# Mutation trials on an antibody Fv against 7-carboxy-7-deazaguanine synthase

The target is 7-carboxy-7-deazaguanine synthase from Nitrososphaerota.

Target sequence: MAKYVQSLKIPTYLESACFDSNKFKYVLPFIDFVKIELKTVDSDFVDSKHYPNLIENALDCLRHSITSKKITYIKIVVSSKTKEEPFKKLLSAIFKVASKEDLAGFIIQPTYGISEPSLENLLNLYDIVYPYYKNVRIIPQLQKLMGAR

Starting binder, an antibody Fv with a heavy chain (HC) and a light chain (LC): VH: EVQLVESGAEVKKPGASVKVSCKASGYTFTDYYMHWVRQAPGQRLEWMGWISGYYRLTKYSQKFQDRVTITRDTSASTAYMELSSLRSEDTAIYYCAREIDFYDSSSGSFVNYALEYWGQGTLVTVSS VL: QSALTQPASVSGSPGQSITISCTGTSSDVGKLKDVSWFQQHPGKAPKLMLYDVSNRPSGVSSRFSGSKSGNTASLTISGLQAEDEADYYCSSQGGRTELVFGGGTKLTVL

Predicted starting complex, target first:
């Protein structure tokens, strides 16, 4: 549930779940590329008691990244437990905060090792996004790609 | 059947506040965004803000953000709009409006700001 | 804040087709995101006629159609009828993801 913000020194890149939006705002001036990580309420990694604050903080960071004119990506981490309706509701909240033209891309990332979603699950979620926002990709974690034969 | 029933007309003095209610029925209240829109006599529609049904999010028009508060009571399926520091130019009909399902199955895409169902309107008159 | 411009009035005869325009300025609404059209008869709440430029809600006549080109959206009403006489408003998503309405167009059926 709560994850600490980690600033990655890859010349101007930040990936954040945005647990602390004030800390995010402090480092944002030094960043060119931002990836906002979001999870649905039914994710294995989300404490339902703290989920509303997590989403509010992440959406606040998204808003600041957009208004600061940063190159901004959305990443949604999905599992075998990710359901369509919570996924659609999260997309609604994202696109209430950012227009399609504000985003550089949209990433659906399956979990690796635990509660991995099926290809059918991933394609169903992809098909929810694609009609509205064409620049959507399913990108597995590097560990899964290196482990596949 | 979806219905939005607003509270009755109000007469207020300048400087007072007004709180208009919008009781919803015929759908799952928390699944939709509720908007507030006003219309002064002979004037255009003005958007005031929305409240999220599912998340604890609000968005206010920049024009009204210092004076408007939008809230909801999910157990009563009711949204509220409170406007403070009333002036004579706040005399208007205040509407609640429910947004369409965000994922529009008929088009196979997401749709924002399609205000499908409207309350009957609440006249607020501000007079000295 | 007149970011969406509509003609003040249009008129037509029964059976004709008419078009109402909605033009966004270049700053906030120039792309015309999420365009809707509303019909409002006197003393009534607005009614959604079109959303997402051209989609009709259930129960709206196929005589109502919509299109967009550049920074201008259009509502076309074919086969005009007396009941079409009303005020018509367009809306679009503006800057900071706010909803913006046009000034309205009074349609008169002669």
């Amino acid at each position: 549930m709560a994850k600490y913000v980690q600033s990655l020194k890859i010349p101007t890149y930040l990936e954040s779940a945005c647990f602390d939006s004030n800390k995010f705002k402090y480092v944002l001036p030094f960043i060119d590329f931002v990836k906002i990580e979001l999870k649905t309420v039914d994710s294995d990694f989300v404490d339902s008691k703290h989920y509303p604050n997590l989403i509010e903080n992440a959406l606040d960071c998204l808003r600041h990244s957009i208004t600061s004119k940063k190159i901004t990506y959305i990443k949604i981490v999905v599992s075998s437990k990710t359901k369509e309706e919570p996924f659609k509701k999260l997309l609604s909240a994202i696109f209430k905060v950012a227009s399609k033209e504000d985003l550089a891309g949209f990433i659906i990332q399956p979990t690796y090792g635990i509660s991995e979603p099926s290809l059918e699950n991933l394609l169903n979620l992809y098909d929810i996004v694609y009609p509205y926002y064409k620049n959507v990709r399913i990108i597995p974690q590097l560990q899964k790609l290196m482990g596949a034969r | 059947e979806v219905q939005l029933v607003e509270s009755g007309a109000e007469v207020k003095k300048p400087g007072a506040s007004v709180k208009v209610s919008c009781k919803a029925s015929g759908y799952t209240f928390t699944d939709y965004y509720m908007h507030w829109v006003r219309q002064a006599p002979g004037q255009r529609l003005e958007w005031m803000g929305w409240i999220s049904g599912y998340y604890r999010l609000t968005k206010y028009s920049q024009k009204f953000q210092d004076r408007v508060t939008i809230t909801r009571d999910t157990s009563a399926s009711t949204a509220y709009m409170e406007l403070s520091s009333l002036r004579s130019e706040d005399t208007a009909i205040y509407y609640c409006a429910r947004e369409i399902d965000f994922y529009d199955s008929s088009s196979g895409s997401f749709v924002n700001y399609a205000l499908e169902y409207w309350g009957q309107g609440t006249l607020v008159t501000v007079s000295s | 804040q007149s970011a969406l411009t509509q003609p003040a009035s249009v008129s037509g005869s029964p059976g004709q087709s008419i078009t109402i325009s909605c033009t966004g300025t270049s700053s906030d609404v120039g792309k015309l995101k999420d365009v809707s059209w509303f019909q409002q008869h006197p003393g009534k709440a607005p009614k959604l006629m079109l959303y997402d430029v051209s989609n009709r809600p259930s129960g709206v006549s196929s005589r109502f159609s919509g299109s967009k080109s550049g920074n201008t959206a259009s509502l076309t009403i074919s086969g005009l009828q007396a009941e079409d006489e009303a005020d018509y408003y367009c809306s679009s998503q503006g800057g900071r993801t706010e909803l913006v309405f046009g000034g309205g167009t009074k349609l008169t059926v002669l």

All structures and binding effects described here are calculated, not measured, so whether any design really binds is unknown.

## Trial 1: HC Y33E

Problem: Tyr33 lies in CDR-H1 of HC. Y33E replaces its aromatic ring with a shorter, negatively charged side chain. Does predicted binding get stronger or weaker?

Solution: Y33E underperforms the starting design in silico, which remains the best design so far. Tyr33 rests against target Lys96, while Glu33 hardly reaches it. LC Lys33 picks up a contact with target Ser99, but this does not make up the difference. The likely reason is the lost aromatic surface over Lys96, which Glu's opposite charge does not replace.

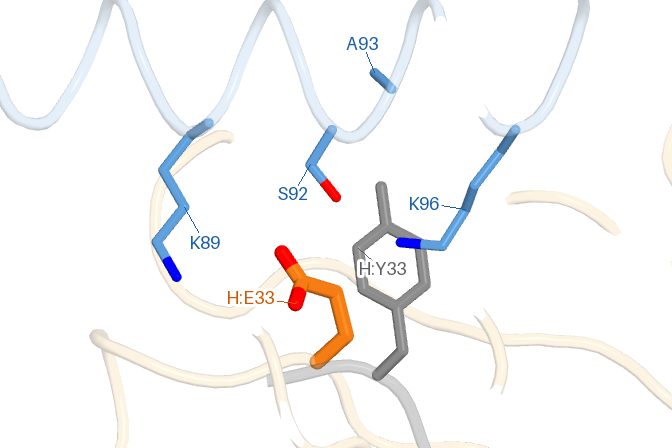
Close-up of HC Y33E, with the old side chain in gray, the new one in orange and target residues Lys89, Ser92, Ala93 and Lys96 in blue. These views use one predicted model apiece and draw its polar contacts as dashes; a bond that most other predictions lack is treated as absent in the text.

## Trial 2: HC D31E

Problem: Asp31 is also in CDR-H1 of HC. D31E keeps the negative charge and lengthens the side chain. What happens to predicted affinity?

Solution: Predicted affinity stays about level, and the best design so far is unchanged. Asp31 forms a salt bridge with target Lys89, and Glu31 forms the same one. Charge probably matters more here than the extra length.

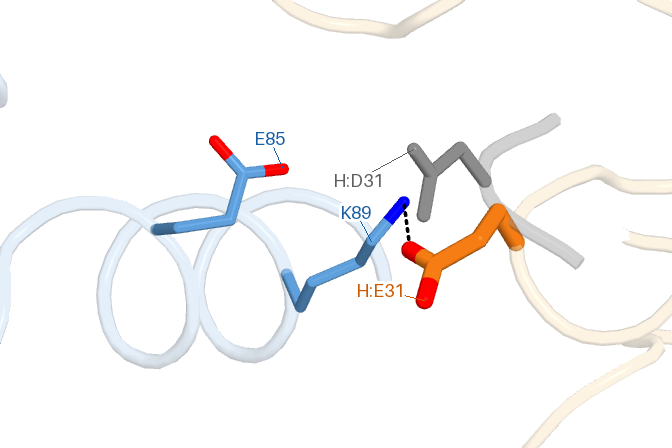
Close-up of HC D31E beside target residues Glu85 and Lys89.

## Trial 3: HC F102Y

Problem: Phe102 sits in CDR-H3 of HC. F102Y keeps the ring and adds a hydroxyl group. Does computed binding go up or down?

Solution: Computed binding goes up, and F102Y is carried forward in the best design so far. Phe102 lies against target Leu91, Ser92 and Phe95. Tyr102 keeps Ser92 but otherwise turns to Lys88 and Lys89. A plausible reason is that Tyr's polar hydroxyl suits this lysine-rich surface better than a purely greasy ring.

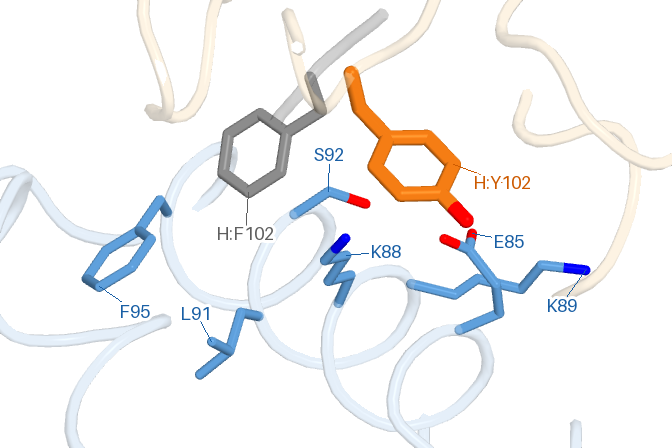
Close-up of HC F102Y among target residues Glu85, Lys88, Lys89, Leu91, Ser92 and Phe95.

## Trial 4: HC Y102K and Y103T

Problem: Two neighbors in CDR-H3 of HC change together. Y102K swaps a ring for a positive charge, and Y103T swaps a ring for a small polar side chain. How does the pair fare?

Solution: The pair is predicted to bind about as well as the best design so far, which stays in place. That is surprising from the contacts at these two positions. Tyr102 touches target Lys88, Lys89 and Ser92, but Lys102 holds no steady contact, and Thr103 only grazes the Lys88 that Tyr103 covers. HC Tyr54 also loses Lys89, and HC Asn112 its hydrogen bond to Lys96. In return, the backbone of HC Phe110 hydrogen-bonds to Ser92, and HC Val111 reaches Phe95 and Lys96. These gains may offset the losses, though the separate effects remain unknown.

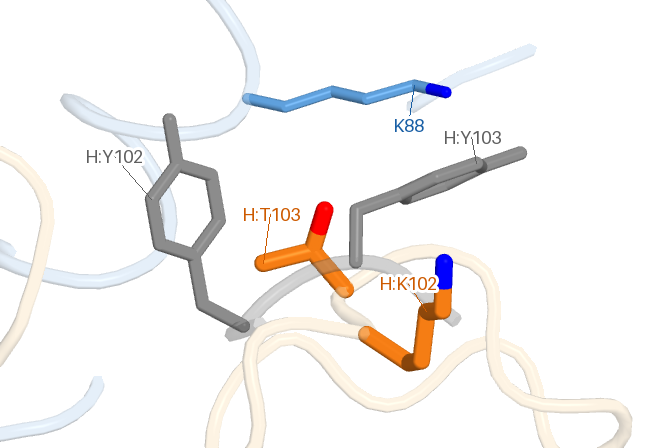
Close-up of HC Y102K and Y103T near target Lys88, with the old binder laid onto the new pose.

## Trial 5: HC Y55D and F110I

Problem: Y55D, in CDR-H2 of HC, replaces a ring with a small acid. F110I, in CDR-H3, replaces a ring with a branched aliphatic side chain. Does the pair outperform the best design so far?

Solution: It underperforms by a wide margin in silico, and the best design so far is kept. Tyr55 covers target Ile55, Lys89 and Ala93, while Phe110 spans Lys88, Leu91, Ser92, Ile128 and Tyr132. With both rings gone, the model finds no binding arrangement it can trust. Losing so much aromatic surface at once is a reasonable explanation, but the trial cannot say which mutation does the harm.

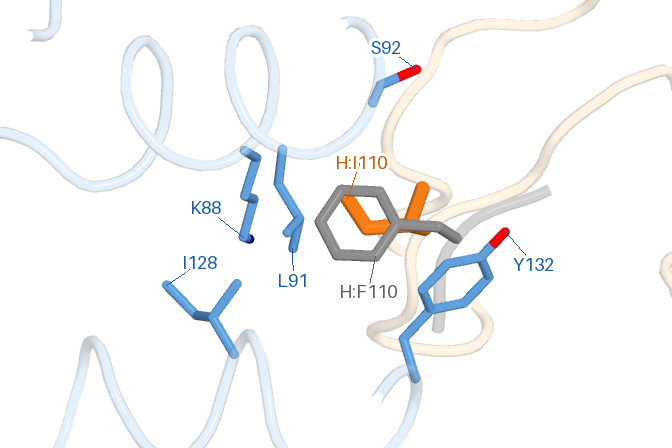
Close-up of HC F110I with target residues Lys88, Leu91, Ser92, Ile128 and Tyr132.

## Trial 6: HC F110L

Problem: F110L changes the same CDR-H3 phenylalanine of HC, alone this time, to leucine. Is predicted binding stronger, weaker or similar?

Solution: It is similar, so the best design so far does not change. Leu110 still touches target Ser92 and Tyr132 but gives up Lys88, Leu91 and Ile128. Elsewhere, the backbone of HC Arg56 gains a hydrogen bond to target Glu56. Leu is probably greasy enough to keep the core of this contact despite its smaller reach.

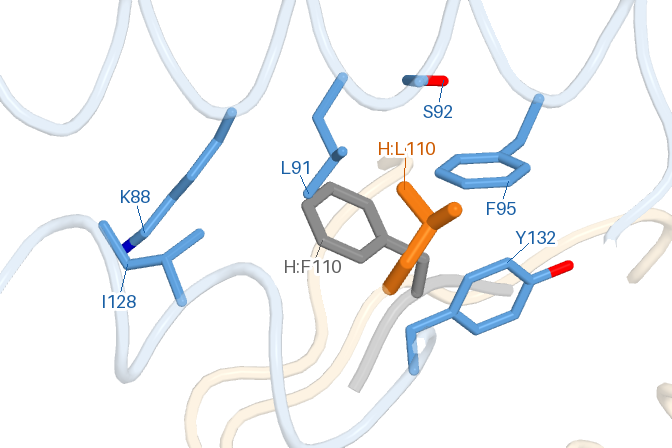
Close-up of HC F110L with target residues Lys88, Leu91, Ser92, Phe95, Ile128 and Tyr132.

## Trial 7: LC R96W

Problem: Arg96 is in CDR-L3 of LC. R96W trades a positive charge for a large aromatic side chain. What does this do to predicted affinity?

Solution: Predicted affinity falls, and the best design so far stands. Yet contacts are gained: Arg96 has no lasting hold on the target, while Trp96 lies against target Arg63 and Val97 and its side chain hydrogen-bonds to the backbone of Val97. HC Tyr113, LC Lys33 and LC Thr97 gain contacts too. On the other side, HC Phe110 loses Ile128, and HC Asn112 loses its hydrogen bond to Lys96. The bulky ring may disturb the HC contacts, but the contact list does not settle it.

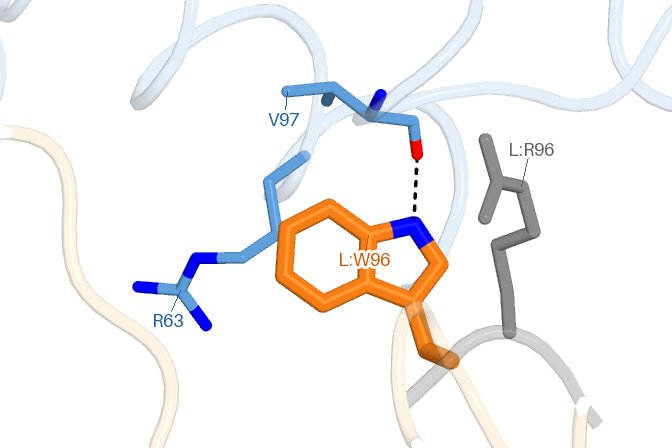
Close-up of LC R96W near target residues Arg63 and Val97, with the old binder laid onto the new pose.

## Trial 8: LC K31R

Problem: Lys31 sits in CDR-L1 of LC. K31R keeps the positive charge on a larger head group. Does computed binding move?

Solution: Computed binding hardly moves, and the best design so far remains. Lys31 only brushes target Glu101, whereas Arg31 lies firmly against it. Since the charge is the same in both, the fuller contact may simply add little.

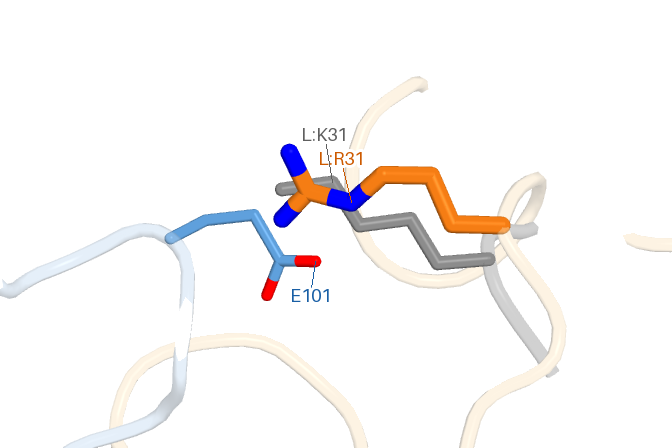
Close-up of LC K31R beside target Glu101.

## Trial 9: HC R56I and LC R96K

Problem: R56I, in CDR-H2 of HC, replaces a charged side chain with a greasy one. R96K, in CDR-L3 of LC, exchanges one positive side chain for another. How does the combination compare with the best design so far?

Solution: The combination outperforms it in silico, and both mutations are carried forward. HC Arg56 makes only slight contact with target Glu56, while Ile56 rests against it. LC position 96 has no steady target contact before or after. The closer fit of Ile56 is the visible change and a possible reason, but the two mutations are never separated, so neither earns sole credit.

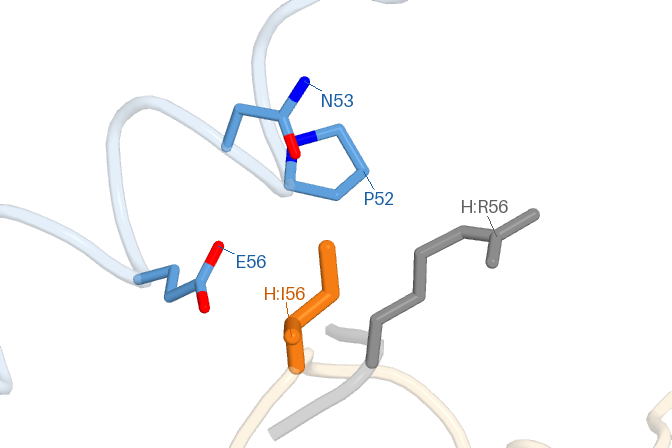
Close-up of HC R56I with target residues Pro52, Asn53 and Glu56.

## Trial 10: HC Y54R

Problem: Tyr54 belongs to CDR-H2 of HC. Y54R replaces its ring with a long, positively charged side chain. Is predicted binding stronger or weaker?

Solution: It is far weaker, and the best design so far is retained. Tyr54 lies against target Tyr51 and Lys89. With Arg54, the model cannot place the binder reliably. The lost ring probably matters, and a positive charge brought close to Lys89 may add repulsion.

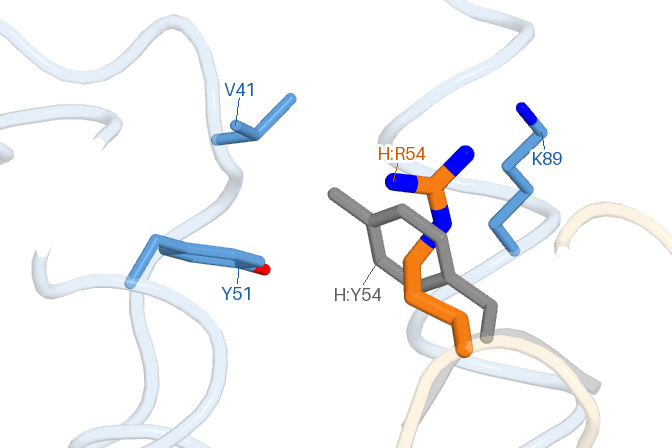
Close-up of HC Y54R with target residues Val41, Tyr51 and Lys89.

## Trial 11: HC Y55N and I56L

Problem: Two adjacent CDR-H2 residues of HC change together. Y55N puts a small polar side chain in place of a ring, and I56L reshapes an aliphatic one. What is the computed effect?

Solution: Computed binding drops sharply, leaving the best design so far as it is. Tyr55 covers target Ile55, Lys89 and Ala93, and its side chain hydrogen-bonds to the backbone of Lys89 and Leu90. Ile56 rests against Glu56. None of this survives in a pose worth trusting. Asn is probably too small to replace Tyr55's ring, though the share due to I56L stays unknown.

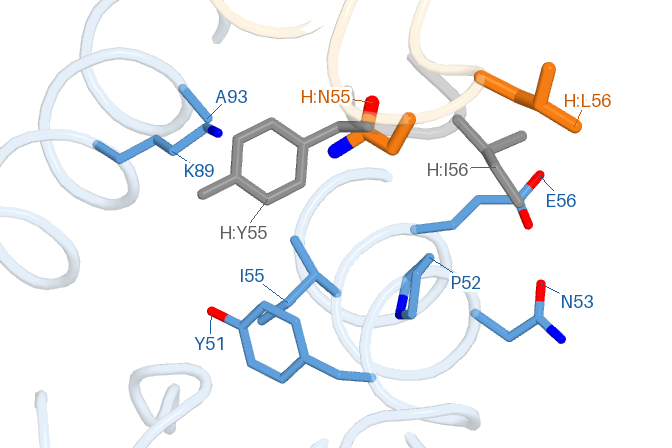
Close-up of HC Y55N and I56L, laid onto the earlier design's pose, with target residues Tyr51, Pro52, Asn53, Ile55, Glu56, Lys89 and Ala93.

## Trial 12: HC Y54M

Problem: Y54M returns to Tyr54 in CDR-H2 of HC, this time bringing in a flexible, uncharged side chain. Where does predicted affinity go?

Solution: It falls, though less steeply than with Y54R, and the best design so far holds. Met54 keeps target Tyr51 and Lys89 and even adds Val41. Next door, HC Tyr55 gains Tyr51 but its side chain loses the hydrogen bond to the backbone of Leu90. Contact at position 54 is therefore not the whole story; an aromatic ring may simply be a better partner for Lys89 than a flexible chain.

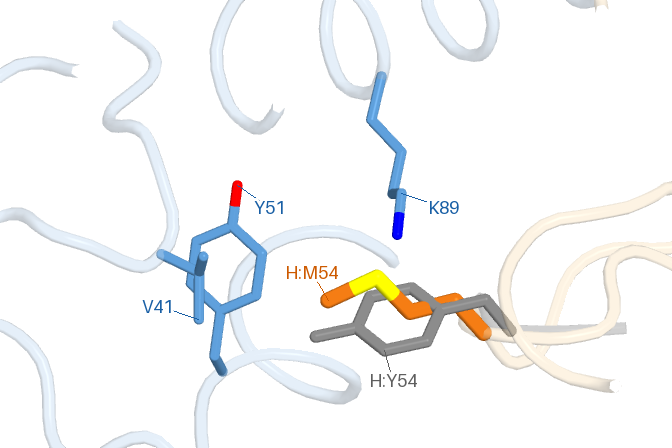
Close-up of HC Y54M with target residues Val41, Tyr51 and Lys89.

## Trial 13: HC Y102F

Problem: Y102F takes the hydroxyl off Tyr102 in CDR-H3 of HC, restoring the starting residue in the newer background. Does the design gain or lose?

Solution: It loses: predicted binding is weaker, and Tyr102 stays in the best design so far. Tyr102 touches target Lys88, Lys89 and Ser92, while Phe102 shifts to Leu91, Ser92 and Tyr132. This agrees with the F102Y trial, and again the hydroxyl's fit with a polar, lysine-rich surface is the likely reason.

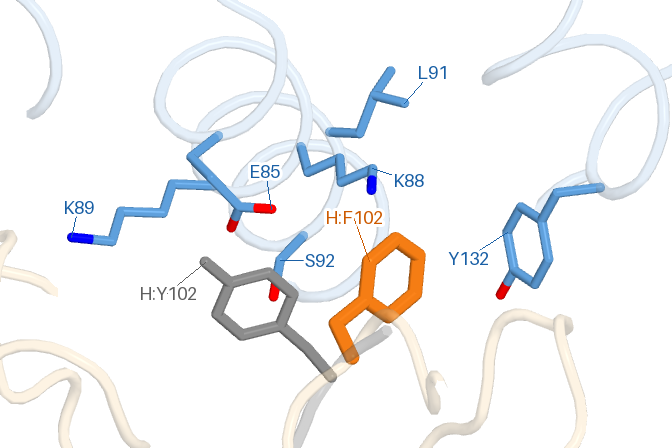
Close-up of HC Y102F with target residues Glu85, Lys88, Lys89, Leu91, Ser92 and Tyr132.

## Trial 14: HC W50Q and Y102E

Problem: W50Q, in CDR-H2 of HC, replaces a large ring with a polar chain. Y102E, in CDR-H3, replaces a ring with an acid. Can the pair beat the best design so far?

Solution: It falls far short in silico, and the best design so far is untouched. Trp50 covers target Lys96, which Gln50 scarcely meets. Glu102 keeps Ser92 but not Lys88 or Lys89, despite its opposite charge. The whole pose shifts, and HC Asp31 exchanges its salt bridge with Lys89 for a backbone hydrogen bond. Loss of two aromatic surfaces is a likely cause, but their shares cannot be told apart.

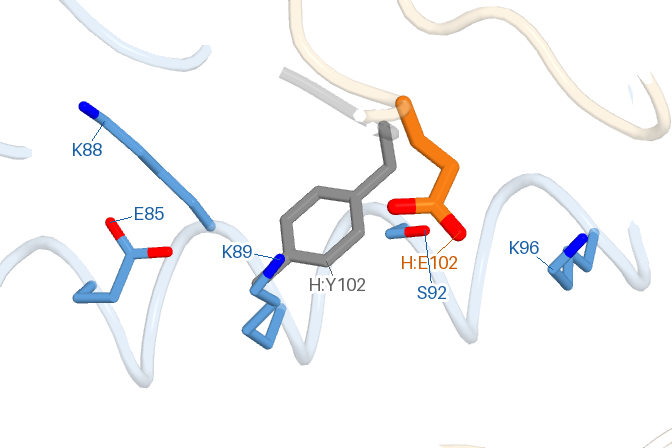
Close-up of HC Y102E with target residues Glu85, Lys88, Lys89, Ser92 and Lys96.

## Trial 15: HC N112L

Problem: Asn112 is in CDR-H3 of HC. N112L exchanges a polar side chain for a greasy one. Does computed binding go up or down?

Solution: It goes up, and N112L joins the best design so far. Asn112 hydrogen-bonds to target Lys96. Leu112 gives that up and lies against Phe95 and Lys96 instead. Nearby, HC Tyr55 gains Leu59, HC Leu57 gains Ala93 and HC Tyr113 gains Lys96. Greasy contact with Phe95 probably outweighs the single hydrogen bond.

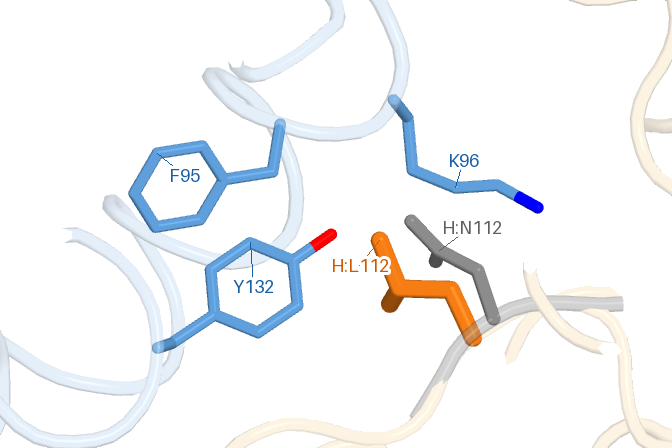
Close-up of HC N112L with target residues Phe95, Lys96 and Tyr132.

## Trial 16: HC L57Y and F110E

Problem: L57Y, in CDR-H2 of HC, enlarges a greasy side chain into a ring. F110E, in CDR-H3, turns a ring into an acid. What happens to predicted binding?

Solution: Predicted binding becomes much weaker, and the best design so far stays. Leu57 nestles against target Leu59, Ala93 and Val97; Phe110 covers Lys88, Leu91, Phe95, Ile128 and Tyr132. The double variant gives no trustworthy pose. A charged Glu is probably a poor fit among so many greasy neighbors, but Tyr57 may contribute as well.

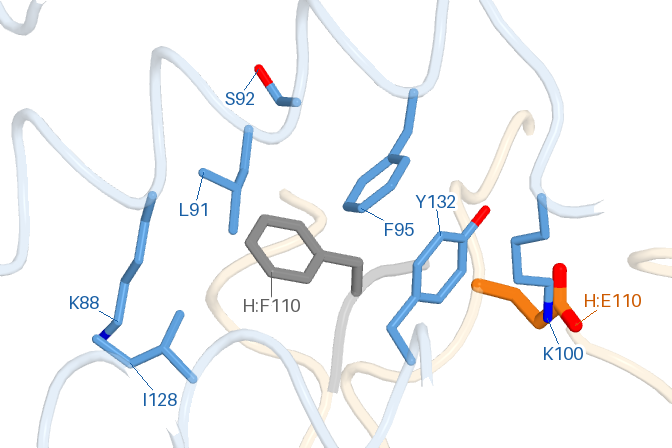
Close-up of HC F110E, laid onto the earlier design's pose, with target residues Lys88, Leu91, Ser92, Phe95, Lys100, Ile128 and Tyr132.

## Trial 17: HC L57A and L112A

Problem: L57A, in CDR-H2, and L112A, in CDR-H3, both trim HC leucines to a single methyl group. How does the trimmed design compare?

Solution: It is predicted to bind far worse, so the best design so far is kept. Leu57 touches target Leu59, Ala93 and Val97, and Leu112 touches Phe95 and Lys96. After trimming, no reliable pose remains. Ala is probably too small to fill either place, though the trial does not show which loss weighs more.

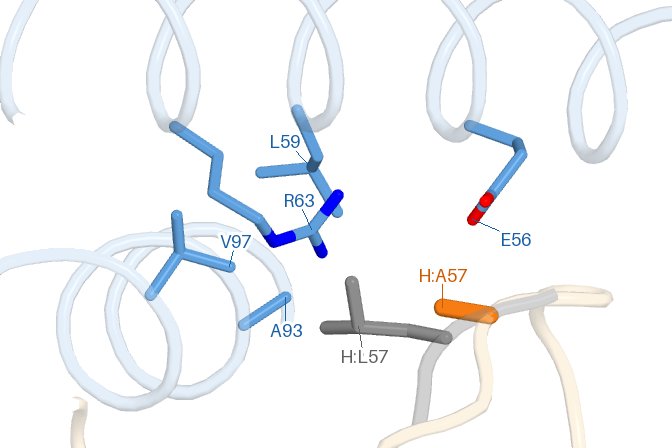
Close-up of HC L57A with target residues Glu56, Leu59, Arg63, Ala93 and Val97.

## The final design

The overall best is the design from the N112L trial. It differs from the start by F102Y, R56I and N112L in HC and R96K in LC, and its predicted affinity is far higher than the starting design's.

Final binder: VH: EVQLVESGAEVKKPGASVKVSCKASGYTFTDYYMHWVRQAPGQRLEWMGWISGYYILTKYSQKFQDRVTITRDTSASTAYMELSSLRSEDTAIYYCAREIDYYDSSSGSFVLYALEYWGQGTLVTVSS VL: QSALTQPASVSGSPGQSITISCTGTSSDVGKLKDVSWFQQHPGKAPKLMLYDVSNRPSGVSSRFSGSKSGNTASLTISGLQAEDEADYYCSSQGGKTELVFGGGTKLTVL

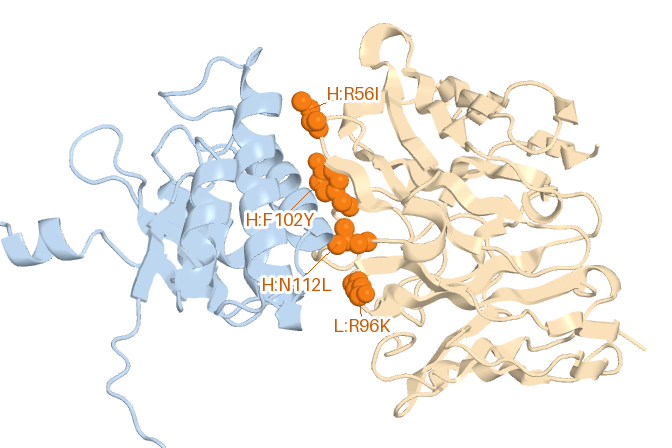
The whole final complex, with the target in pale blue, the binder in pale orange and the side chains that differ from the start as orange spheres.

## What this target wants from a binder

The predictions favor a binder whose HC does most of the work, matching a target surface that mixes lysines with greasy patches.

Around target Lys89 and Lys96, they favor acids and rings in distinct places. HC position 31 wants a negative charge, and Asp and Glu serve equally well. HC Glu99 pairs with Lys96 in the final model, though it is never varied. HC position 33 favors Tyr over Glu, and Trp50 looks worth keeping, although it is tested only alongside another mutation.

In CDR-H2, HC position 54 favors Tyr: Met costs affinity and Arg costs much more. Tyr55 appears important for its ring and hydrogen bonds, but both of its replacements come with a second mutation. Leu57 seems to suit its greasy pocket, with the same caution about Tyr and Ala. Ile56 belongs to a successful pair, so its own value is unproven.

In CDR-H3, HC position 102 favors Tyr over Phe in two backgrounds. Lys is tolerated there alongside Y103T, so the ring is not strictly required. Position 110 wants a greasy side chain; Phe and Leu score alike, while Ile and Glu appear only in failing pairs. Position 112 favors Leu over Asn, and trimming it to Ala is risky.

LC contributes less. Its Lys33 forms a salt bridge with target Glu101 in the final model, position 31 accepts Lys or Arg, and Trp at position 96 is best avoided even though it adds contacts.

Overall, the predictions advise against removing rings beside the lysines, shrinking greasy side chains that fill the surface, or placing a positive charge at HC position 54. They also warn that more contacts do not always mean stronger predicted binding.